Nanobody design against a bacterial DUF2185 domain-containing protein

Target, a bacterial DUF2185 domain-containing protein: MKIIEENKNKSAITTKYVVNNNSIIVSVFYDEDGDWQFFGKEEVSEEDAIVVSIQEMIDIDKSLVNLPDLKEGESAYRKNKESIWLIRK

Starting nanobody, numbered sequentially rather than by an antibody scheme: QVQLVESGGGVVQPGRSLRLSCAASGFSGGVYGKGWYRQAPGKQRELVASIGKVRSLINYADSVKGRFTISRDNSKNTMYLQMNSLKPEDTAVYYCATSSSTRLSERTVDHWGQGTQVTVSS

Every structure and binding outcome here is a prediction, and nothing has been measured.

Round 1. R55G removes the side chain of an arginine in the binder's CDR2. The starting nanobody has no reliable placement on the target, so R55 has no assignable partners. The predicted effect is negative. The variant also lacks a dependable pose, so contacts cannot explain the result, though glycine may loosen the loop. The starting design remains the current lead.

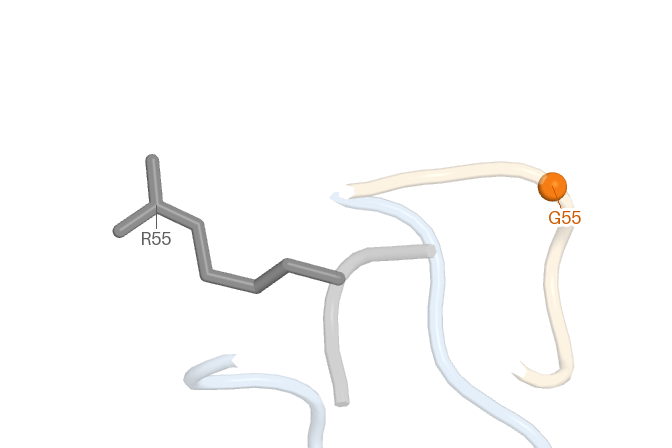
R55G with the old binder laid onto the new pose, the old side chain gray and the new residue orange; target residues, blue in close-ups, are too distant to be drawn. Each close-up shows one of several predicted models, with close polar atoms joined by dashes; the description keeps to bonds found in a majority of the models.

Round 2. R55L replaces the same arginine with leucine, giving up the charge but keeping a sizeable aliphatic side chain. The prediction is essentially unchanged, and the current lead stays. The pose is still uncertain, but set beside glycine, leucine suggests that having a side chain here matters more than having a charge.

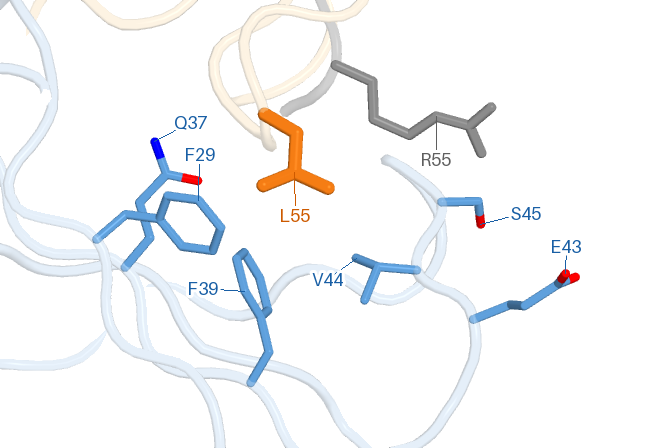
R55L with target residues F29, Q37, F39, E43, V44 and S45.

Round 3. Y32L exchanges a CDR1 tyrosine, whose partners are likewise undefined, for leucine. The variant comes out behind in the prediction. It finds no settled position, so there is no structural account of what the ring or its hydroxyl contributes.

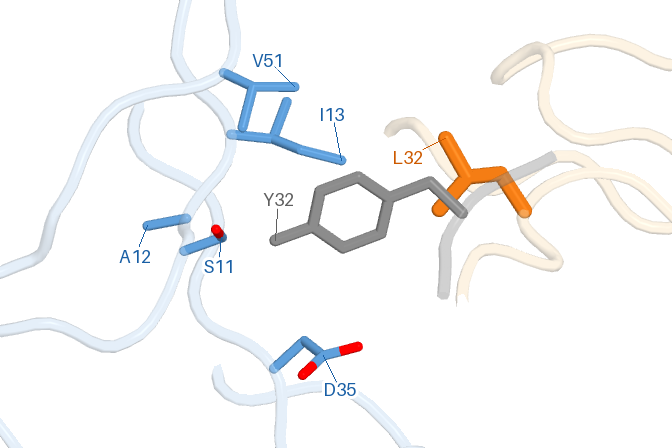
Y32L beside target residues S11, A12, I13, D35 and V51.

Round 4. V54H+T102Q+R103K alters a CDR2 valine and neighbouring CDR3 residues, none with established contacts. The combination is inferior by the score. With the placement unresolved and the substitutions made together, the loss cannot be pinned on any one of them.

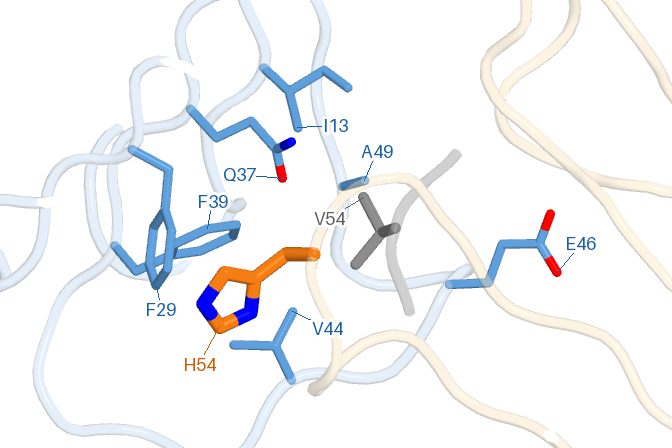
V54H among target residues I13, F29, Q37, F39, V44, E46 and A49.

Round 5. G30R puts a long, cationic side chain on a CDR1 glycine that has no defined partner. The substitution is predicted to improve binding, and it is kept in the current lead. A credible pose now emerges, with R30 hydrogen bonding to target S11 and resting against target V51. Arginine may provide a foothold that glycine cannot, and replacing glycine may also steady the loop.

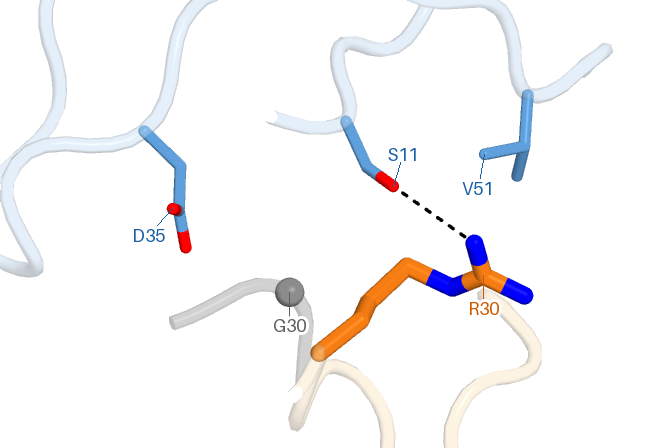
G30R with target residues S11, D35 and V51.

Round 6. Y32A cuts the CDR1 tyrosine back to a methyl group. In the current lead, Y32 lies against target I13, D35 and V51. Predicted affinity is lower, and the nanobody loses its defined placement. Alanine is probably too short to cover the nonpolar surface offered by I13 and V51.

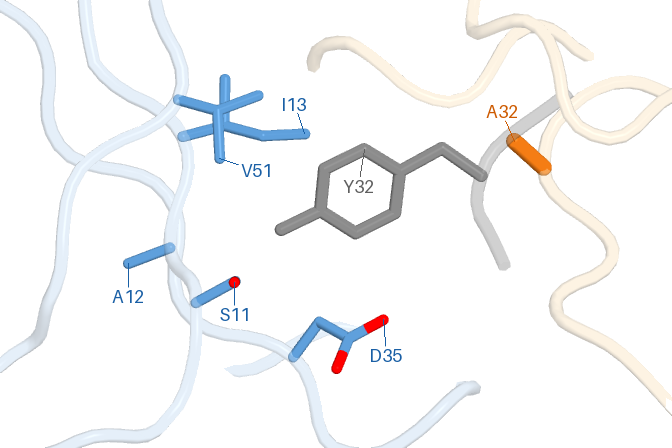
Y32A and the target's S11, A12, I13, D35 and V51.

Round 7. Y32N+R55Y+T102H changes a residue in each CDR. Binder Y32 covers target I13, D35 and V51, binder R55 just grazes target V44, and binder T102 sits against target I13 and A49. The set is predicted to impair binding. No trustworthy pose remains. Losing the tyrosine at 32 is a plausible cause, given the single substitutions there, but the other changes may contribute.

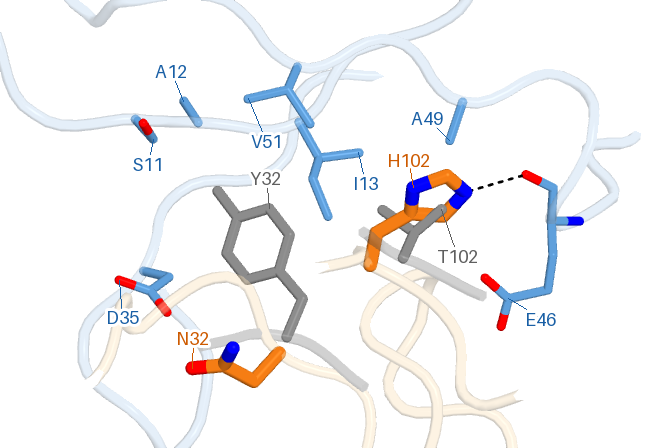
T102H and Y32N with target residues including I13, D35, E46, A49 and V51.

Round 8. R30Y places an aromatic ring where the CDR1 arginine hydrogen bonds to target S11 and touches target V51. This design falls behind the current lead in the prediction, and its position on the target becomes uncertain. Bulk alone seems insufficient at 30, and arginine's charge or flexible reach may be what suits the site.

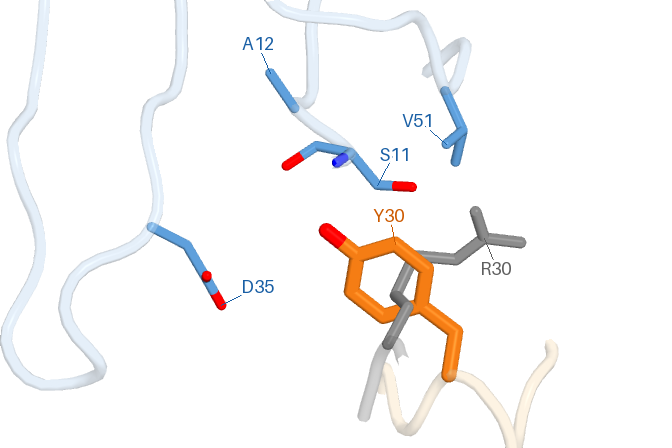
R30Y near target residues S11, A12, D35 and V51.

Round 9. Y32H offers a smaller, more polar ring in place of the tyrosine that contacts target I13, D35 and V51. The predicted effect is negative, with no reliable pose to inspect. Since leucine, alanine and histidine all fall short, the site appears to prefer tyrosine's large ring, its hydroxyl, or both.

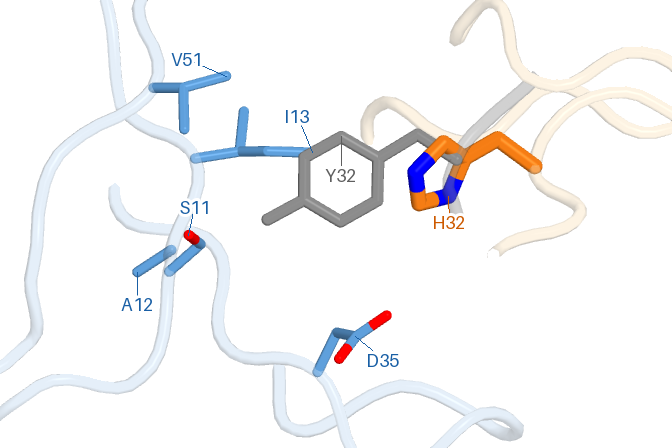
Y32H alongside target residues S11, A12, I13, D35 and V51.

Round 10. K53L makes a CDR2 lysine neutral and branched. K53 lies against target I13 and D35 and forms salt bridges with target D31, D33 and D35. Predicted affinity is far lower, and the complex no longer has a clear geometry. The likely reason is that leucine leaves the clustered aspartates without the positive group that sat among them.

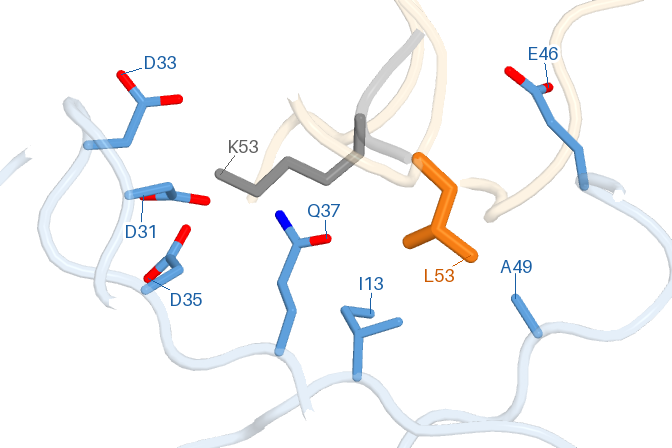
K53L with target residues I13, D31, D33, D35, Q37, E46 and A49.

Round 11. V54I adds a carbon to the CDR2 valine that touches target F39. The result is about level by the score, and the current lead keeps valine. I54 contacts target I13, V44 and E46 instead of F39. It seems to exchange one set of packing partners for another with no net benefit.

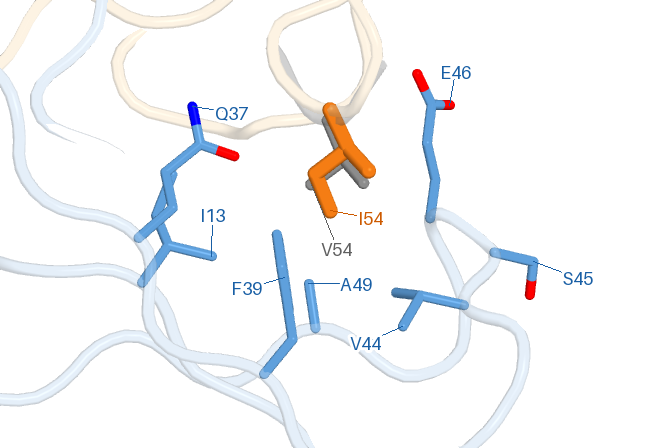
V54I among target residues I13, Q37, F39, V44, S45, E46 and A49.

Round 12. K53E reverses the charge of the lysine that pairs with target D31, D33 and D35. The variant comes out far behind in the prediction and cannot be placed with confidence. A carboxylate would be expected to repel this acidic patch. Neutral leucine is also very costly, however, so losing the lysine's interactions may account for much of the effect.

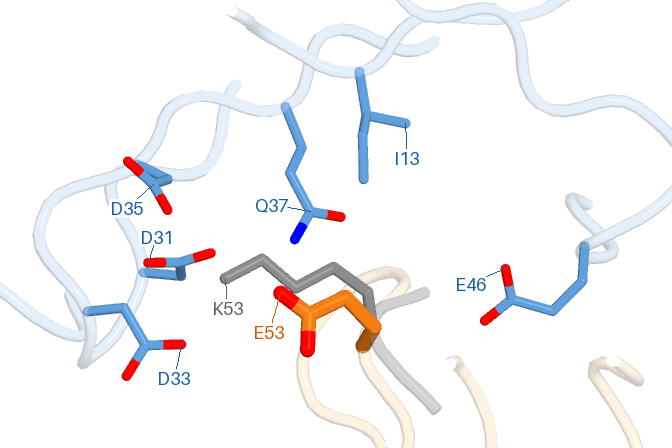
K53E with target residues I13, D31, D33, D35, Q37 and E46.

Round 13. K53N+R55L+T102M replaces the lysine at the target's aspartate cluster, the arginine that brushes target V44, and the CDR3 threonine against target I13 and A49. The predicted effect is strongly negative, and the pose is again unresolved. K53N is the natural suspect, since asparagine lacks lysine's charge and length, although this round does not isolate it.

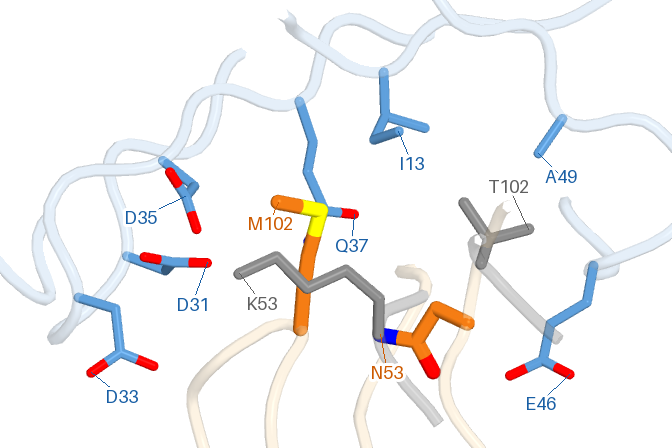
K53N and T102M with target residues including I13, D31, D33, D35 and A49.

Round 14. G52L adds a branched hydrophobic side chain to a CDR2 glycine that makes only glancing contact with target E46. Predicted affinity is much higher, and this becomes the current lead. L52 now packs against E46, plausibly using the glutamate's methylene groups, and it may also restrain the backbone next to binder K53. Other contacts shift. Binder R30 trades its hydrogen bond to target S11 for packing on S11 and K10, which brings it near K10's like charge. Binder K34 loses a salt bridge to target D33, and binder T102 leaves target I13. The benefit of leucine apparently outweighs these costs.

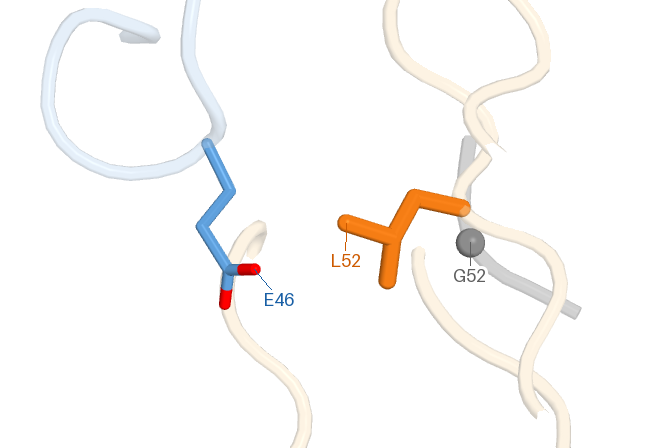
G52L next to target residue E46.

Round 15. R30F+T102Q+R103K changes CDR1 and CDR3 together. Binder R30 now touches target K10, S11 and D35, with a salt bridge to D35, while binder T102 meets target A49 and binder R103 lies along target E46 and E47. The combination is inferior by the score. F30 settles against target S11, A12, I13 and V51, but Q102 has no persistent partner and K103 only skims E46. Binder L57 gains contact with E46. The added packing probably fails to repay the lost salt bridge and CDR3 contacts, though the individual costs cannot be separated.

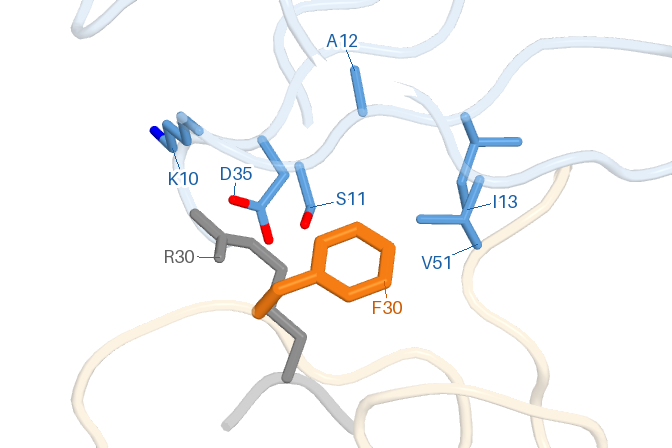
R30F with target residues K10, S11, A12, I13, D35 and V51.

Round 16. R55L+L57M+R103T alters CDR2 and CDR3. In the current lead, binder R55 rests on target F29, F39 and V44 and makes a backbone hydrogen bond to target Q37. Binder L57 touches target S45, and binder R103 meets target E46 and E47. The set comes out ahead in the prediction and is carried forward whole. L55 preserves the arginine's contacts, M57 reaches V44 as well as S45, and T103 stays against E46 and E47. Elsewhere, the binder's framework R72 gains a salt bridge to target E32, and binder R30 stops packing on target D35. Leucine may suit the hydrophobic patch by avoiding a partly buried charge, but R55L alone made little difference in the starting design, and no single substitution can take the credit.

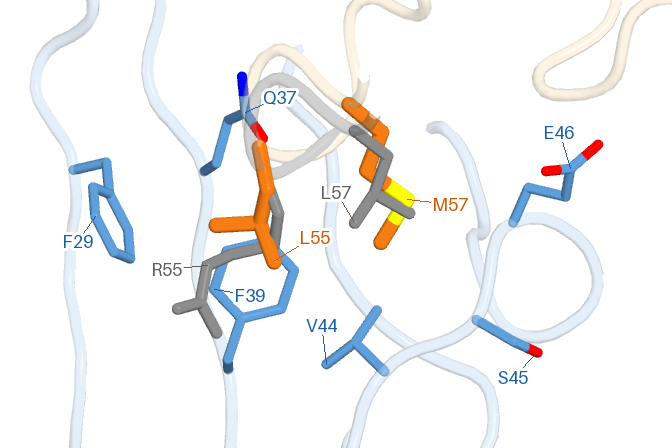
R55L and L57M with target residues F29, Q37, F39, V44, S45 and E46.

Round 17. E106L swaps a CDR3 glutamate that has no lasting target contact for leucine. Predicted binding is about the same, so the substitution is not retained. L106 finds no steady partner either, which suggests that this position lies outside the interface.

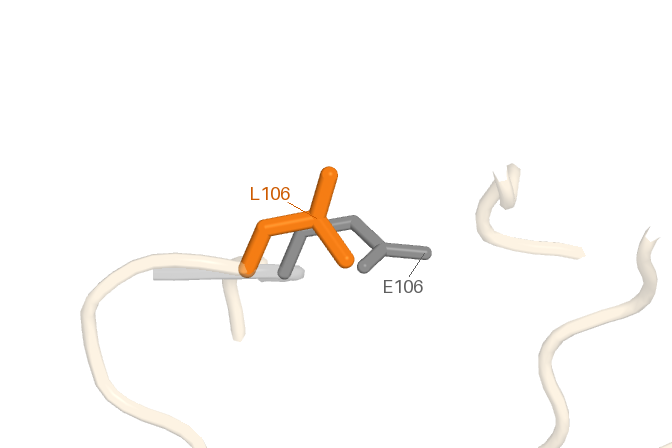
E106L, with no target residue near enough to be drawn.

The best design overall comes from round 16 and carries G30R+G52L+R55L+L57M+R103T. It is far superior to the starting nanobody by the score, and its interface is modelled with moderate confidence.

Final sequence: QVQLVESGGGVVQPGRSLRLSCAASGFSGRVYGKGWYRQAPGKQRELVASILKVLSMINYADSVKGRFTISRDNSKNTMYLQMNSLKPEDTAVYYCATSSSTTLSERTVDHWGQGTQVTVSS

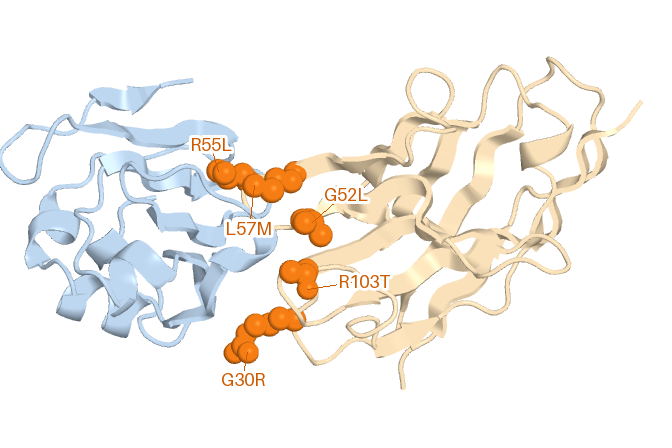
The whole final complex, with the target pale blue, the binder pale orange and side chains that differ from the start shown as orange spheres.

The predictions favor an interface centered on CDR2, with positive charge facing the target's acidic stretch from D31 to D35. Binder K53 is the clearest requirement. It pairs with target D31, D33 and D35 and makes a backbone hydrogen bond to target Q37, and every design that neutralizes or reverses it falls far behind. The framework adds to this region, with binder R72 pairing with target E32 and D33 and binder N74 hydrogen bonding to D33, although neither position is tested by substitution.

Around that lysine, the predictions favor nonpolar packing. Leucine at binder position 52, against target E46, is much preferred to glycine. Valine at 54 meets target I13, F39 and A49 in the final model, and isoleucine does about as well where tried. Leucine at 55 covers target F29, F39 and V44, and methionine at 57 reaches target V44 and S45, though their advantage is seen only jointly with R103T.

In CDR1, the preferred residues are tyrosine at 32, over target I13 and V51, and arginine at 30, which does better than glycine or tyrosine even though it is not among the main contacts of the final model. In CDR3, threonines serve: binder T102 touches target A49 and hydrogen bonds to the backbone of target E46, while binder T103 lies against target E46 and E47. The models argue against removing the charge at 53, shrinking the tyrosine at 32, putting an aromatic residue at 30, or using glycine at 30, 52 or 55.